Biochemist: The target is 5-carboxymethyl-2-hydroxymuconate Delta-isomerase from Limnobacter, with this sequence: MPHVTVEYSSNLSTLDVPWVLYKLNQCLVDLDIFQESDIKTRAYRADPFLIGLQDEAVEHAFFVVRVEMLSGRERAVKVQVGQALLRTLEVLRIGLPEVTTQLTVQVQEIEPEIYFKSYTTGD

The starting minibinder is: MMTIDELVDKAAEAMGISRGELLKIIREGKDPDQIERATFNLSYLGYMSMAEARAKLLEKAAQ

Backbone model:
């Protein structure tokens, strides 16, 4: 842990997604509360997508980050994680001109006693 | 199998800049964030370490 999932609307077509994942991982590494190799990020492009009811001629987009981490950390630490990731998205200026983009971060907890992990070697 | 030249072209494409602009960023060495981004994109596309990617970019920028 942690596992990070990005979901974004397909109209963010110029997004350098691998670079965004790198910067999210760097953010989490810099918090110094995770082992670097445990941080696993992935992204999914939502196509098709819909925001609201299309009542106005305003283009909208979304970029959603969900971080799953083991329970047992203080609430302040969980808030720190969410705020740091959101700040990272803001610094990256995720979005396009004339597009209203919603940036969200959600922190979810996983119960440690039912999380299982093992390794295989490449040798 | 992609050559280093092809990988550099794809890294520049991922950054939304030309190959020439990417190599200029590396030669000048003045923008650490853009250098890191170029290095990462080559590392990612070419399945090489960040250190190896940096060395490859320096070689190409010197040509």
């Amino acid at each position: 842990m942690p596992h990070v999932t990005v979901e974004y609307s397909s109209n963010l077509s110029t997004l350098d997604v691998p670079w965004v994942l790198y910067k999210l991982n760097q953010c989490l590494v810099d918090l110094d509360i995770f082992q670097e190799s445990d941080i696993k990020t992935r992204a999914y492009r939502a196509d098709p997508f819909l925001i609201g009811l299309q009542d106005e001629a305003v283009e909208h987009a979304f970029f959603v980050v969900r971080v799953e981490m083991l329970s047992g950390r203080e609430r302040a630490v969980k808030v720190q994680v969410g705020q740091a990731l959101l700040r990272t998205l803001e610094v990256l200026r995720i979005g396009l001109p004339e597009v209203t983009t919603q940036l969200t971060v959600q922190v979810q907890e996983i119960e440690p006693e039912i999380y299982f992990k093992s390794y295989t070697t490449g040798d | 199998m992609m050559t280093i030249d092809e990988l550099v072209d794809k890294a520049a494409e991922a950054m939304g800049i030309s190959r020439g602009e990417l190599l200029k960023i590396i030669r000048e060495g003045k923008d650490p964030d853009q250098i890191e981004r170029a290095t990462f994109n080559l590392s990612y596309l070419g399945y090489m370490s960040m250190a190896e990617a940096r060395a490859k970019l320096l070689e190409k920028a010197a040509q």

Structural biologist: Every structure and every effect on binding we discuss comes from computation, not measurement.

Biochemist: In the first trial, could Tyr44→Thr cost the binder some of its grip on the target?

Structural biologist: Yes, the predicted grip loosens greatly. Tyr44, on the binder's third helix, rests against the target's Pro18, and with threonine the complex can no longer be modelled with confidence. Aromatic rings stack well on proline, and a short, branched side chain probably cannot replace that surface. The starting design remains the incumbent.

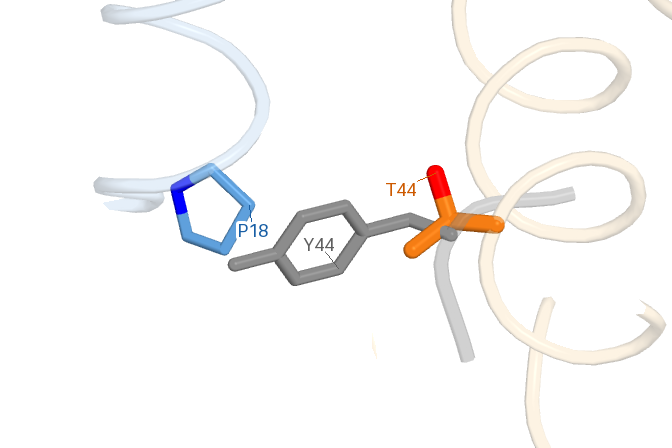
Tyr44→Thr beside the target's Pro18, with the old side chain in gray, the new one in orange and target residues in blue. Only one of the repeated predictions is pictured each time, with dashes for its possible hydrogen bonds; some don't hold up in repeat predictions, and the text doesn't count them.

Biochemist: What consequence does Arg37→Ala have for binding?

Structural biologist: Predicted binding becomes weaker. Arg37, on the same helix, lies against the target's Trp19 and Asp16, forming a salt bridge with the aspartate. Alanine still touches Trp19 but loses Asp16, which suggests that this position needs a side chain able to reach a polar partner. Arginine stays.

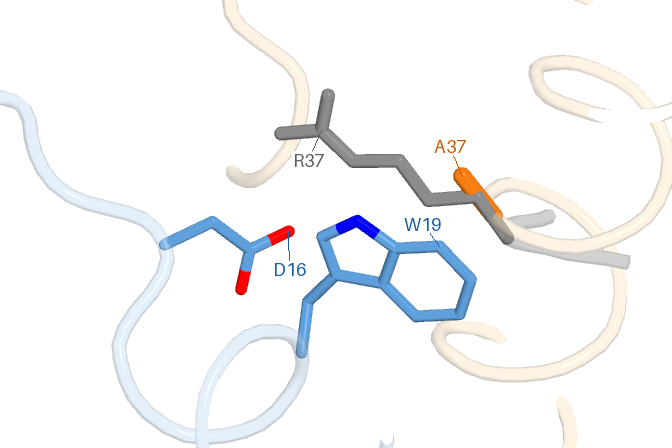
Arg37→Ala with the target's Asp16 and Trp19.

Biochemist: Any binding benefit from Tyr47→Gly?

Structural biologist: Yes, a predicted benefit, and this variant becomes the incumbent. Position 47 lies in a binder loop, and neither residue makes lasting contact with the target, so the contacts don't explain the gain. Glycine might let the loop turn more comfortably, but that is conjecture.

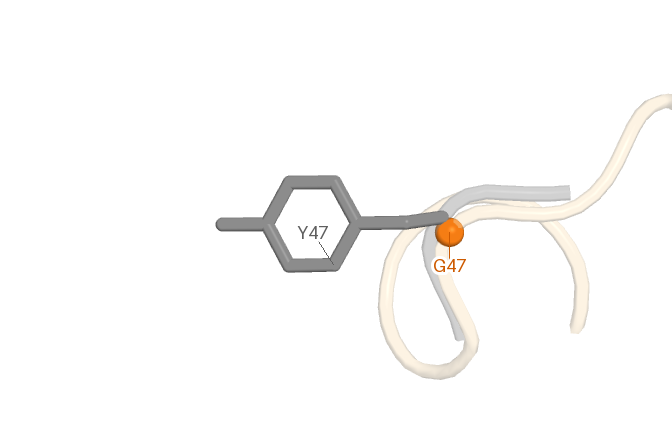
Tyr47→Gly, with no target residue near enough to be drawn.

Biochemist: Is binding enhanced by the Met50→Tyr variant?

Structural biologist: No, it is predicted to diminish, so methionine is kept. Met50, on the binder's fourth helix, only grazes the target's Tyr22, and tyrosine does the same. The bulkier ring buys no extra packing, though the contacts don't reveal why it does harm.

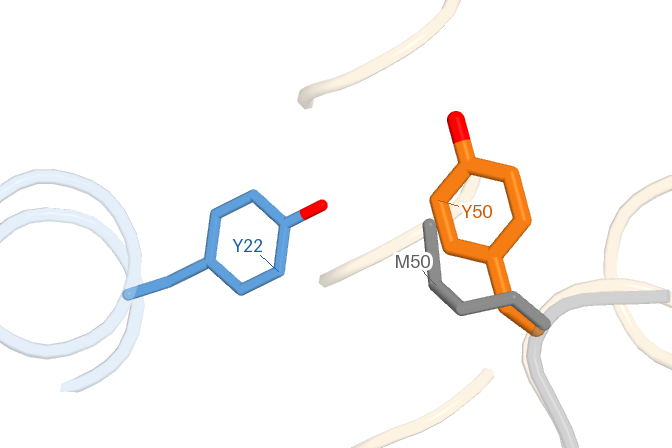
Met50→Tyr near the target's Tyr22.

Biochemist: Would Phe40→Tyr be considered an affinity-maturing change?

Structural biologist: No, it sharply erodes predicted affinity and is dropped. Phe40, on the binder's third helix, nestles against the target's Pro18, Trp19 and Tyr22. Tyrosine meets the same residues, so no lost contact accounts for the fall. I would infer that its hydroxyl is crowded, or shielded from water without a partner, in this largely nonpolar patch.

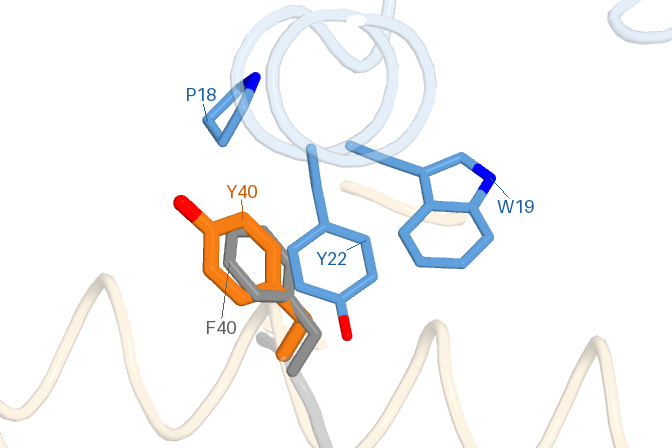
Phe40→Tyr among the target's Pro18, Trp19 and Tyr22.

Biochemist: Could Phe40→Leu cost the binder some grip?

Structural biologist: Yes, the modelled grip loosens. Leucine keeps the target's Trp19 and Tyr22 but gives up Pro18. The binder's Met50 now settles against Tyr22, evidently without making up the difference. Being hydrophobic seems insufficient here, and the breadth of the phenyl ring probably matters too. Phe40 remains.

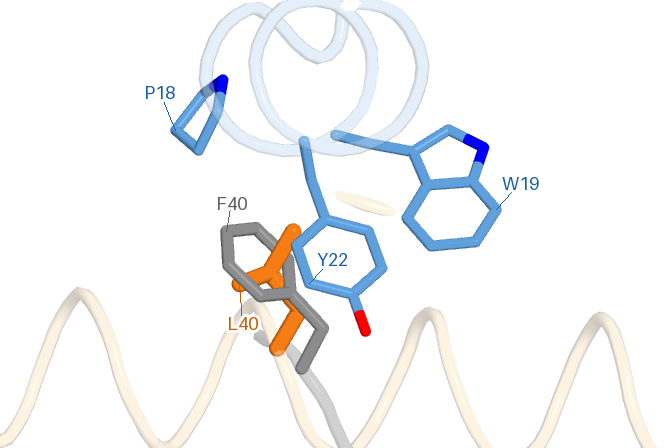
Phe40→Leu with the target's Pro18, Trp19 and Tyr22.

Biochemist: What does Asp33→Lys do to binding?

Structural biologist: Binding is computed to weaken, and the incumbent stands. Asp33, on the binder's third helix, brushes the target's Trp19, whereas lysine finds no consistent contact. So faint a touch seems little to lose. The charge reversal may matter more, since this stretch of the target carries the positive Lys23.

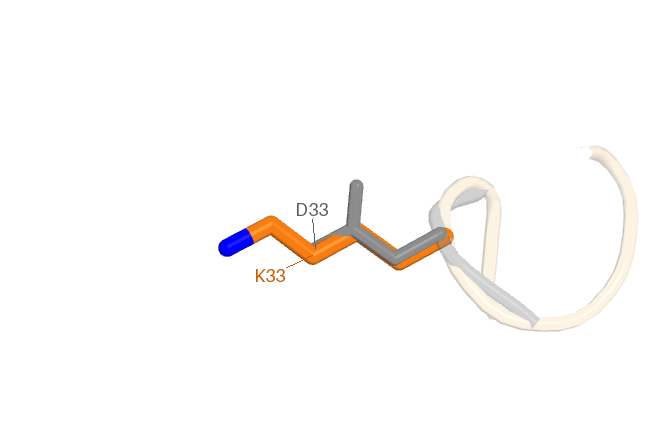
Asp33→Lys, with no target residue within drawing range.

Biochemist: Any benefit from Ala14→Gly?

Structural biologist: None. It's a predicted liability, so alanine stays. Either residue at this spot on the binder's first helix just skims the target's Asp16. With glycine, however, the binder's Asn41 loses its hydrogen bond to that aspartate. Glycine tends to destabilize helices, and it may disturb the packing that positions Asn41.

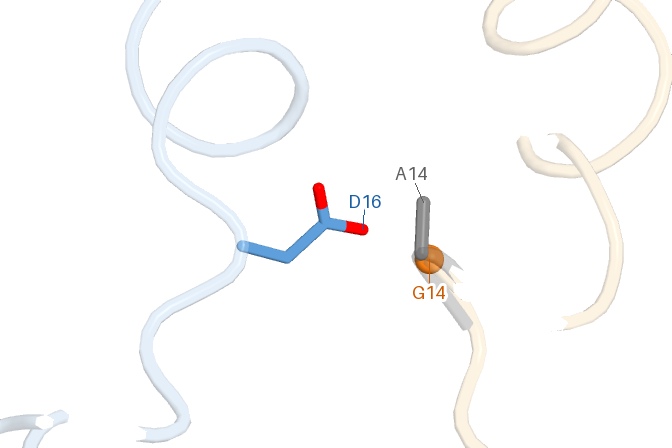
Ala14→Gly near the target's Asp16.

Biochemist: Does the Arg37→His variant show enhanced binding?

Structural biologist: Yes, binding is enhanced in the prediction. Arginine's salt bridge to the target's Asp16 is gone, but histidine hydrogen-bonds to both Asp16 and Trp19 while still lying against the tryptophan. Its compact ring can donate and accept hydrogen bonds, and has less flexibility to surrender on binding. Taken with the alanine result, this suggests that well-placed polar contacts count for more here than a full charge. His37 joins Gly47 in the new incumbent.

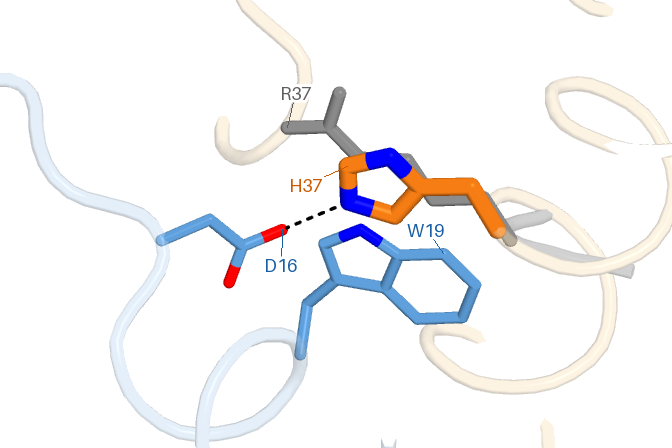
Arg37→His with the target's Asp16 and Trp19.

Biochemist: Would Leu58→Asp count as affinity-maturing?

Structural biologist: No, predicted affinity stays about flat, and the change is not adopted. Position 58 is on the binder's fourth helix, where neither leucine nor aspartate engages the target. That probably explains why so drastic a swap in chemistry goes unnoticed.

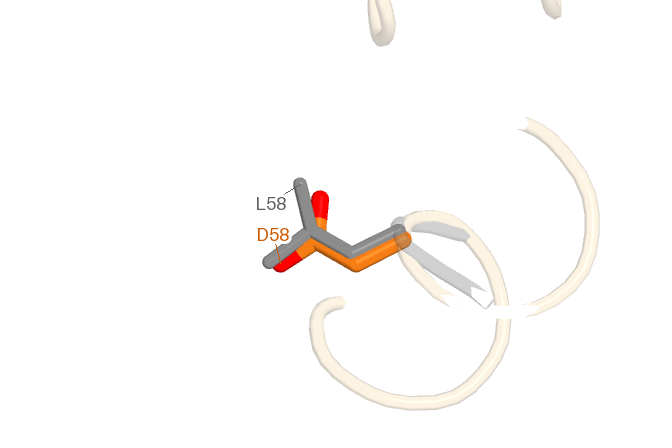
Leu58→Asp, with no target residue close enough to show.

Biochemist: Could Ala14→Glu cost the binder any of its hold?

Structural biologist: Yes, the predicted hold slackens. Where alanine only skims the target's Asp16, glutamate brings a negative charge close to it. Repulsion between the carboxylates is the likely cause, and the incumbent keeps alanine.

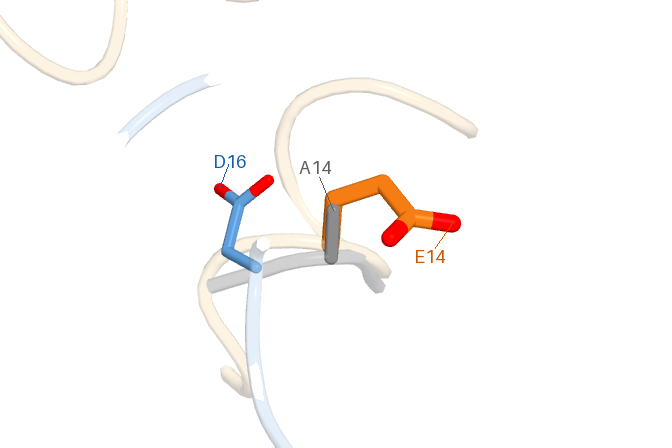
Ala14→Glu next to the target's Asp16.

Biochemist: What consequence does Asp33→Glu have?

Structural biologist: Essentially none; predicted binding is unchanged. The longer side chain trades a light touch on the target's Trp19 for a salt bridge with its Lys23. At the rim of an interface, competition from water and the cost of ordering flexible side chains may cancel what such a pair offers. Aspartate is retained.

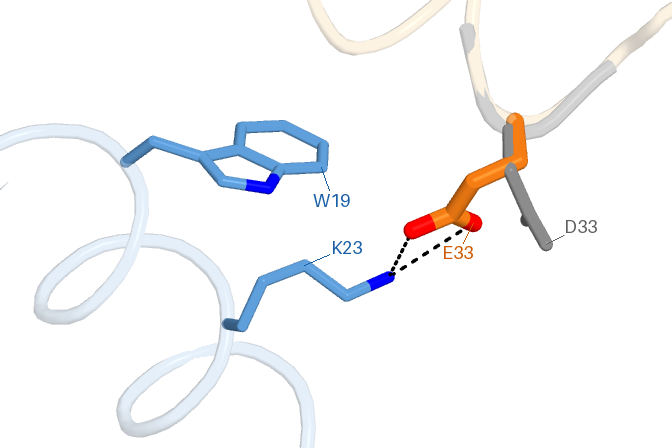
Asp33→Glu with the target's Trp19 and Lys23.

Biochemist: Any binding benefit from Ala14→Arg?

Structural biologist: No benefit and no harm are predicted, so the incumbent holds. In place of alanine's faint contact with the target's Asp16, arginine leans on the target's Pro18, and no salt bridge with the aspartate appears. There seems to be room for a long side chain, so glutamate's trouble was probably its charge.

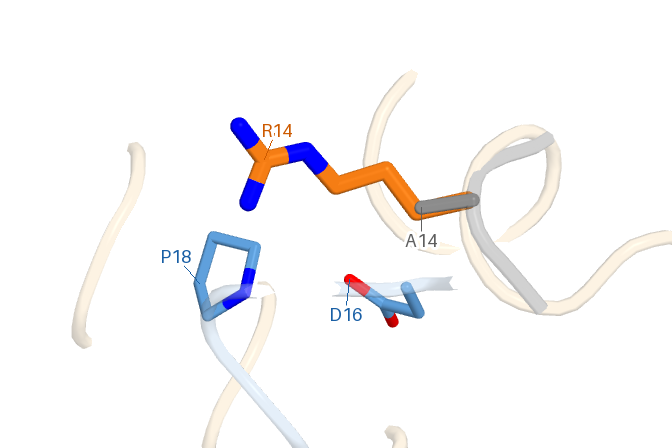
Ala14→Arg with the target's Asp16 and Pro18.

Biochemist: Is binding enhanced with Glu36→Thr?

Structural biologist: No, predicted binding is greatly diminished. Glu36, on the binder's third helix, lies along the target's Trp19 and Tyr22, hydrogen-bonds to Tyr22 and Gln26, and forms a salt bridge with Lys23. Threonine still meets the aromatic rings but makes none of the polar links, presumably because it is short and uncharged. Glutamate stays.

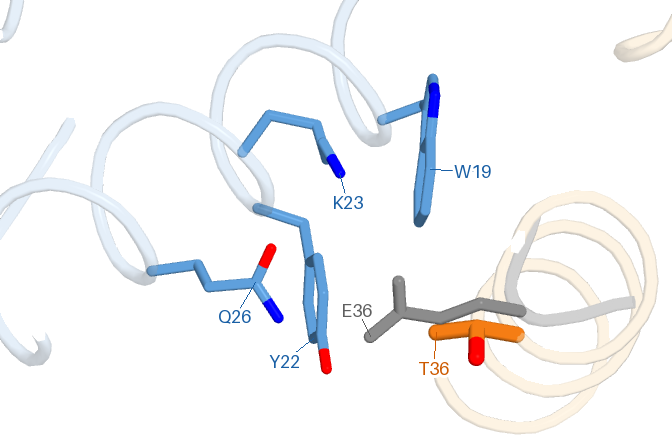
Glu36→Thr with the target's Trp19, Tyr22, Lys23 and Gln26.

Biochemist: Would Glu36→Lys mature affinity?

Structural biologist: No, it erodes computed affinity and is set aside. Lysine also rests on the target's Trp19 and Tyr22, yet the hydrogen bonds and the salt bridge again disappear. It does less damage than threonine, perhaps because its long chain covers the rings better. Both results point to the carboxylate as the part that packing cannot replace.

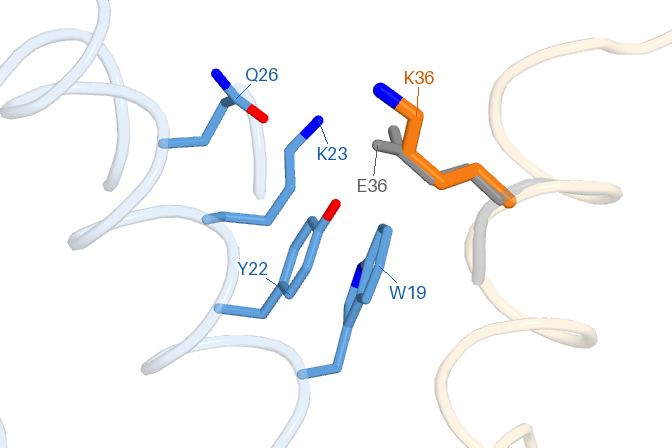
Glu36→Lys with the target's Trp19, Tyr22, Lys23 and Gln26.

Biochemist: Could Asp33→Thr cost the binder some grip?

Structural biologist: No, the modelled grip stays much as before, and so does the incumbent. Threonine brushes the target's Trp19 just as aspartate does. A negative charge therefore looks dispensable here, and of the residues tried only the positive lysine is penalized.

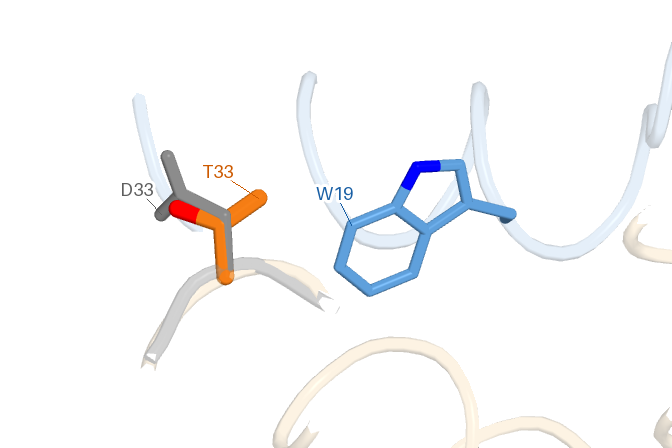
Asp33→Thr near the target's Trp19.

Biochemist: What consequence does Asn41→His have for binding?

Structural biologist: Binding is expected to weaken, so asparagine is kept. Both residues hydrogen-bond to the target's Asp16 from the binder's third helix. But with histidine at 41, the binder's His37, a helical turn away, loses its hydrogen bond to the target's Trp19. The larger ring may nudge its neighbor out of alignment.

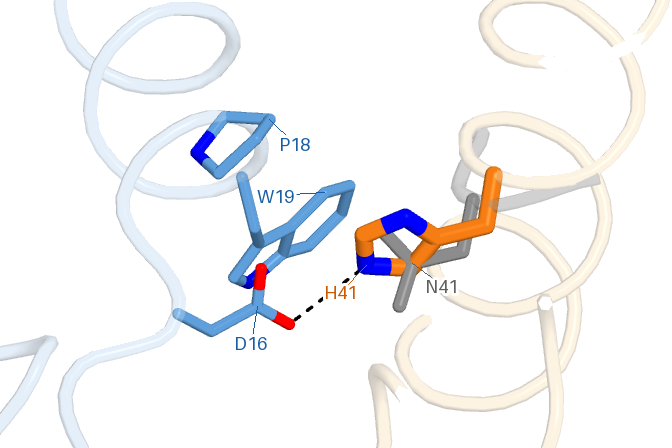
Asn41→His with the target's Asp16, Pro18 and Trp19.

Biochemist: Any binding benefit from Phe40→Pro?

Structural biologist: None. It's a severe predicted liability, and is rejected. No trustworthy bound arrangement emerges, so I can't describe new contacts. Proline removes the ring that spans the target's Pro18, Trp19 and Tyr22, and with no backbone NH to donate, it probably also distorts the binder's main contact helix.

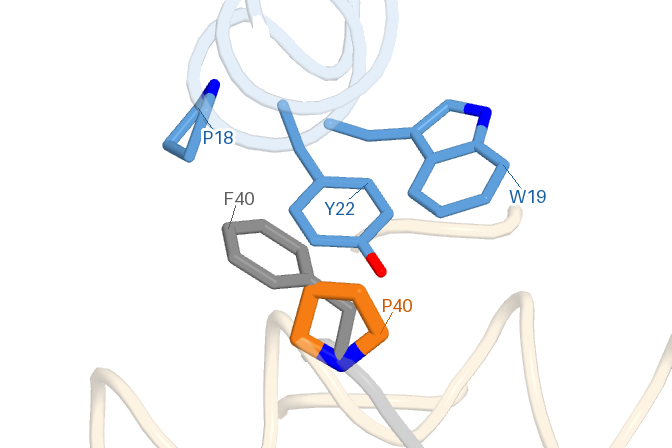
Phe40→Pro laid onto the earlier design's pose, with the target's Pro18, Trp19 and Tyr22.

Biochemist: Which design comes out best overall?

Structural biologist: The one carrying Arg37→His/Tyr47→Gly. Its predicted binding is far better than the starting design's, and its interface is modelled with confidence. Its sequence is: MMTIDELVDKAAEAMGISRGELLKIIREGKDPDQIEHATFNLSYLGGMSMAEARAKLLEKAAQ

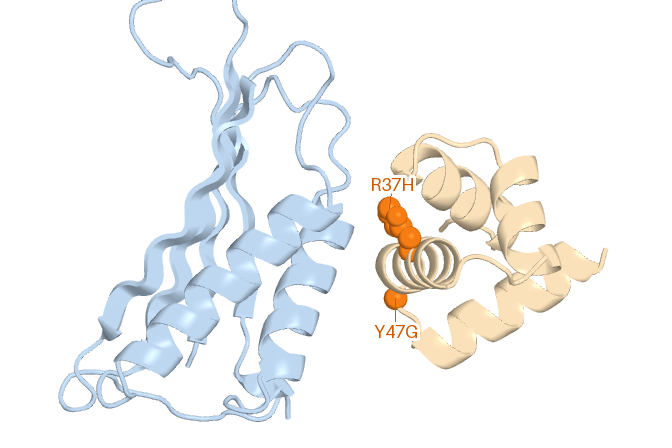
The whole final complex, with the target in pale blue, the binder in pale orange and the side chains that differ from the start as orange spheres.

Biochemist: So what does this target want from a binder?

Structural biologist: The predictions favor a helix laid against the target's helical Pro18, Trp19, Tyr22, Lys23 and Gln26, and its loop residue Asp16. On the binder, they favor Phe40 for the nonpolar patch and aromatic Tyr44 against the proline. Around those rings, Glu36 supplies a long acidic side chain for the target's Tyr22, Lys23 and Gln26. His37 offers a compact hydrogen-bonding ring to the target's Asp16 and Trp19, and Asn41 adds a small amide for that aspartate. Away from the contact surface, glycine is preferred to tyrosine at binder position 47, for reasons that remain unclear.

The predictions disfavor tyrosine, leucine or proline at binder position 40, threonine at 44, loss of the carboxylate at 36, alanine at 37, histidine at 41 and tyrosine at 50. The edges tolerate more, but there they argue against lysine at 33, and against glycine or glutamate at 14, beside the target's Asp16.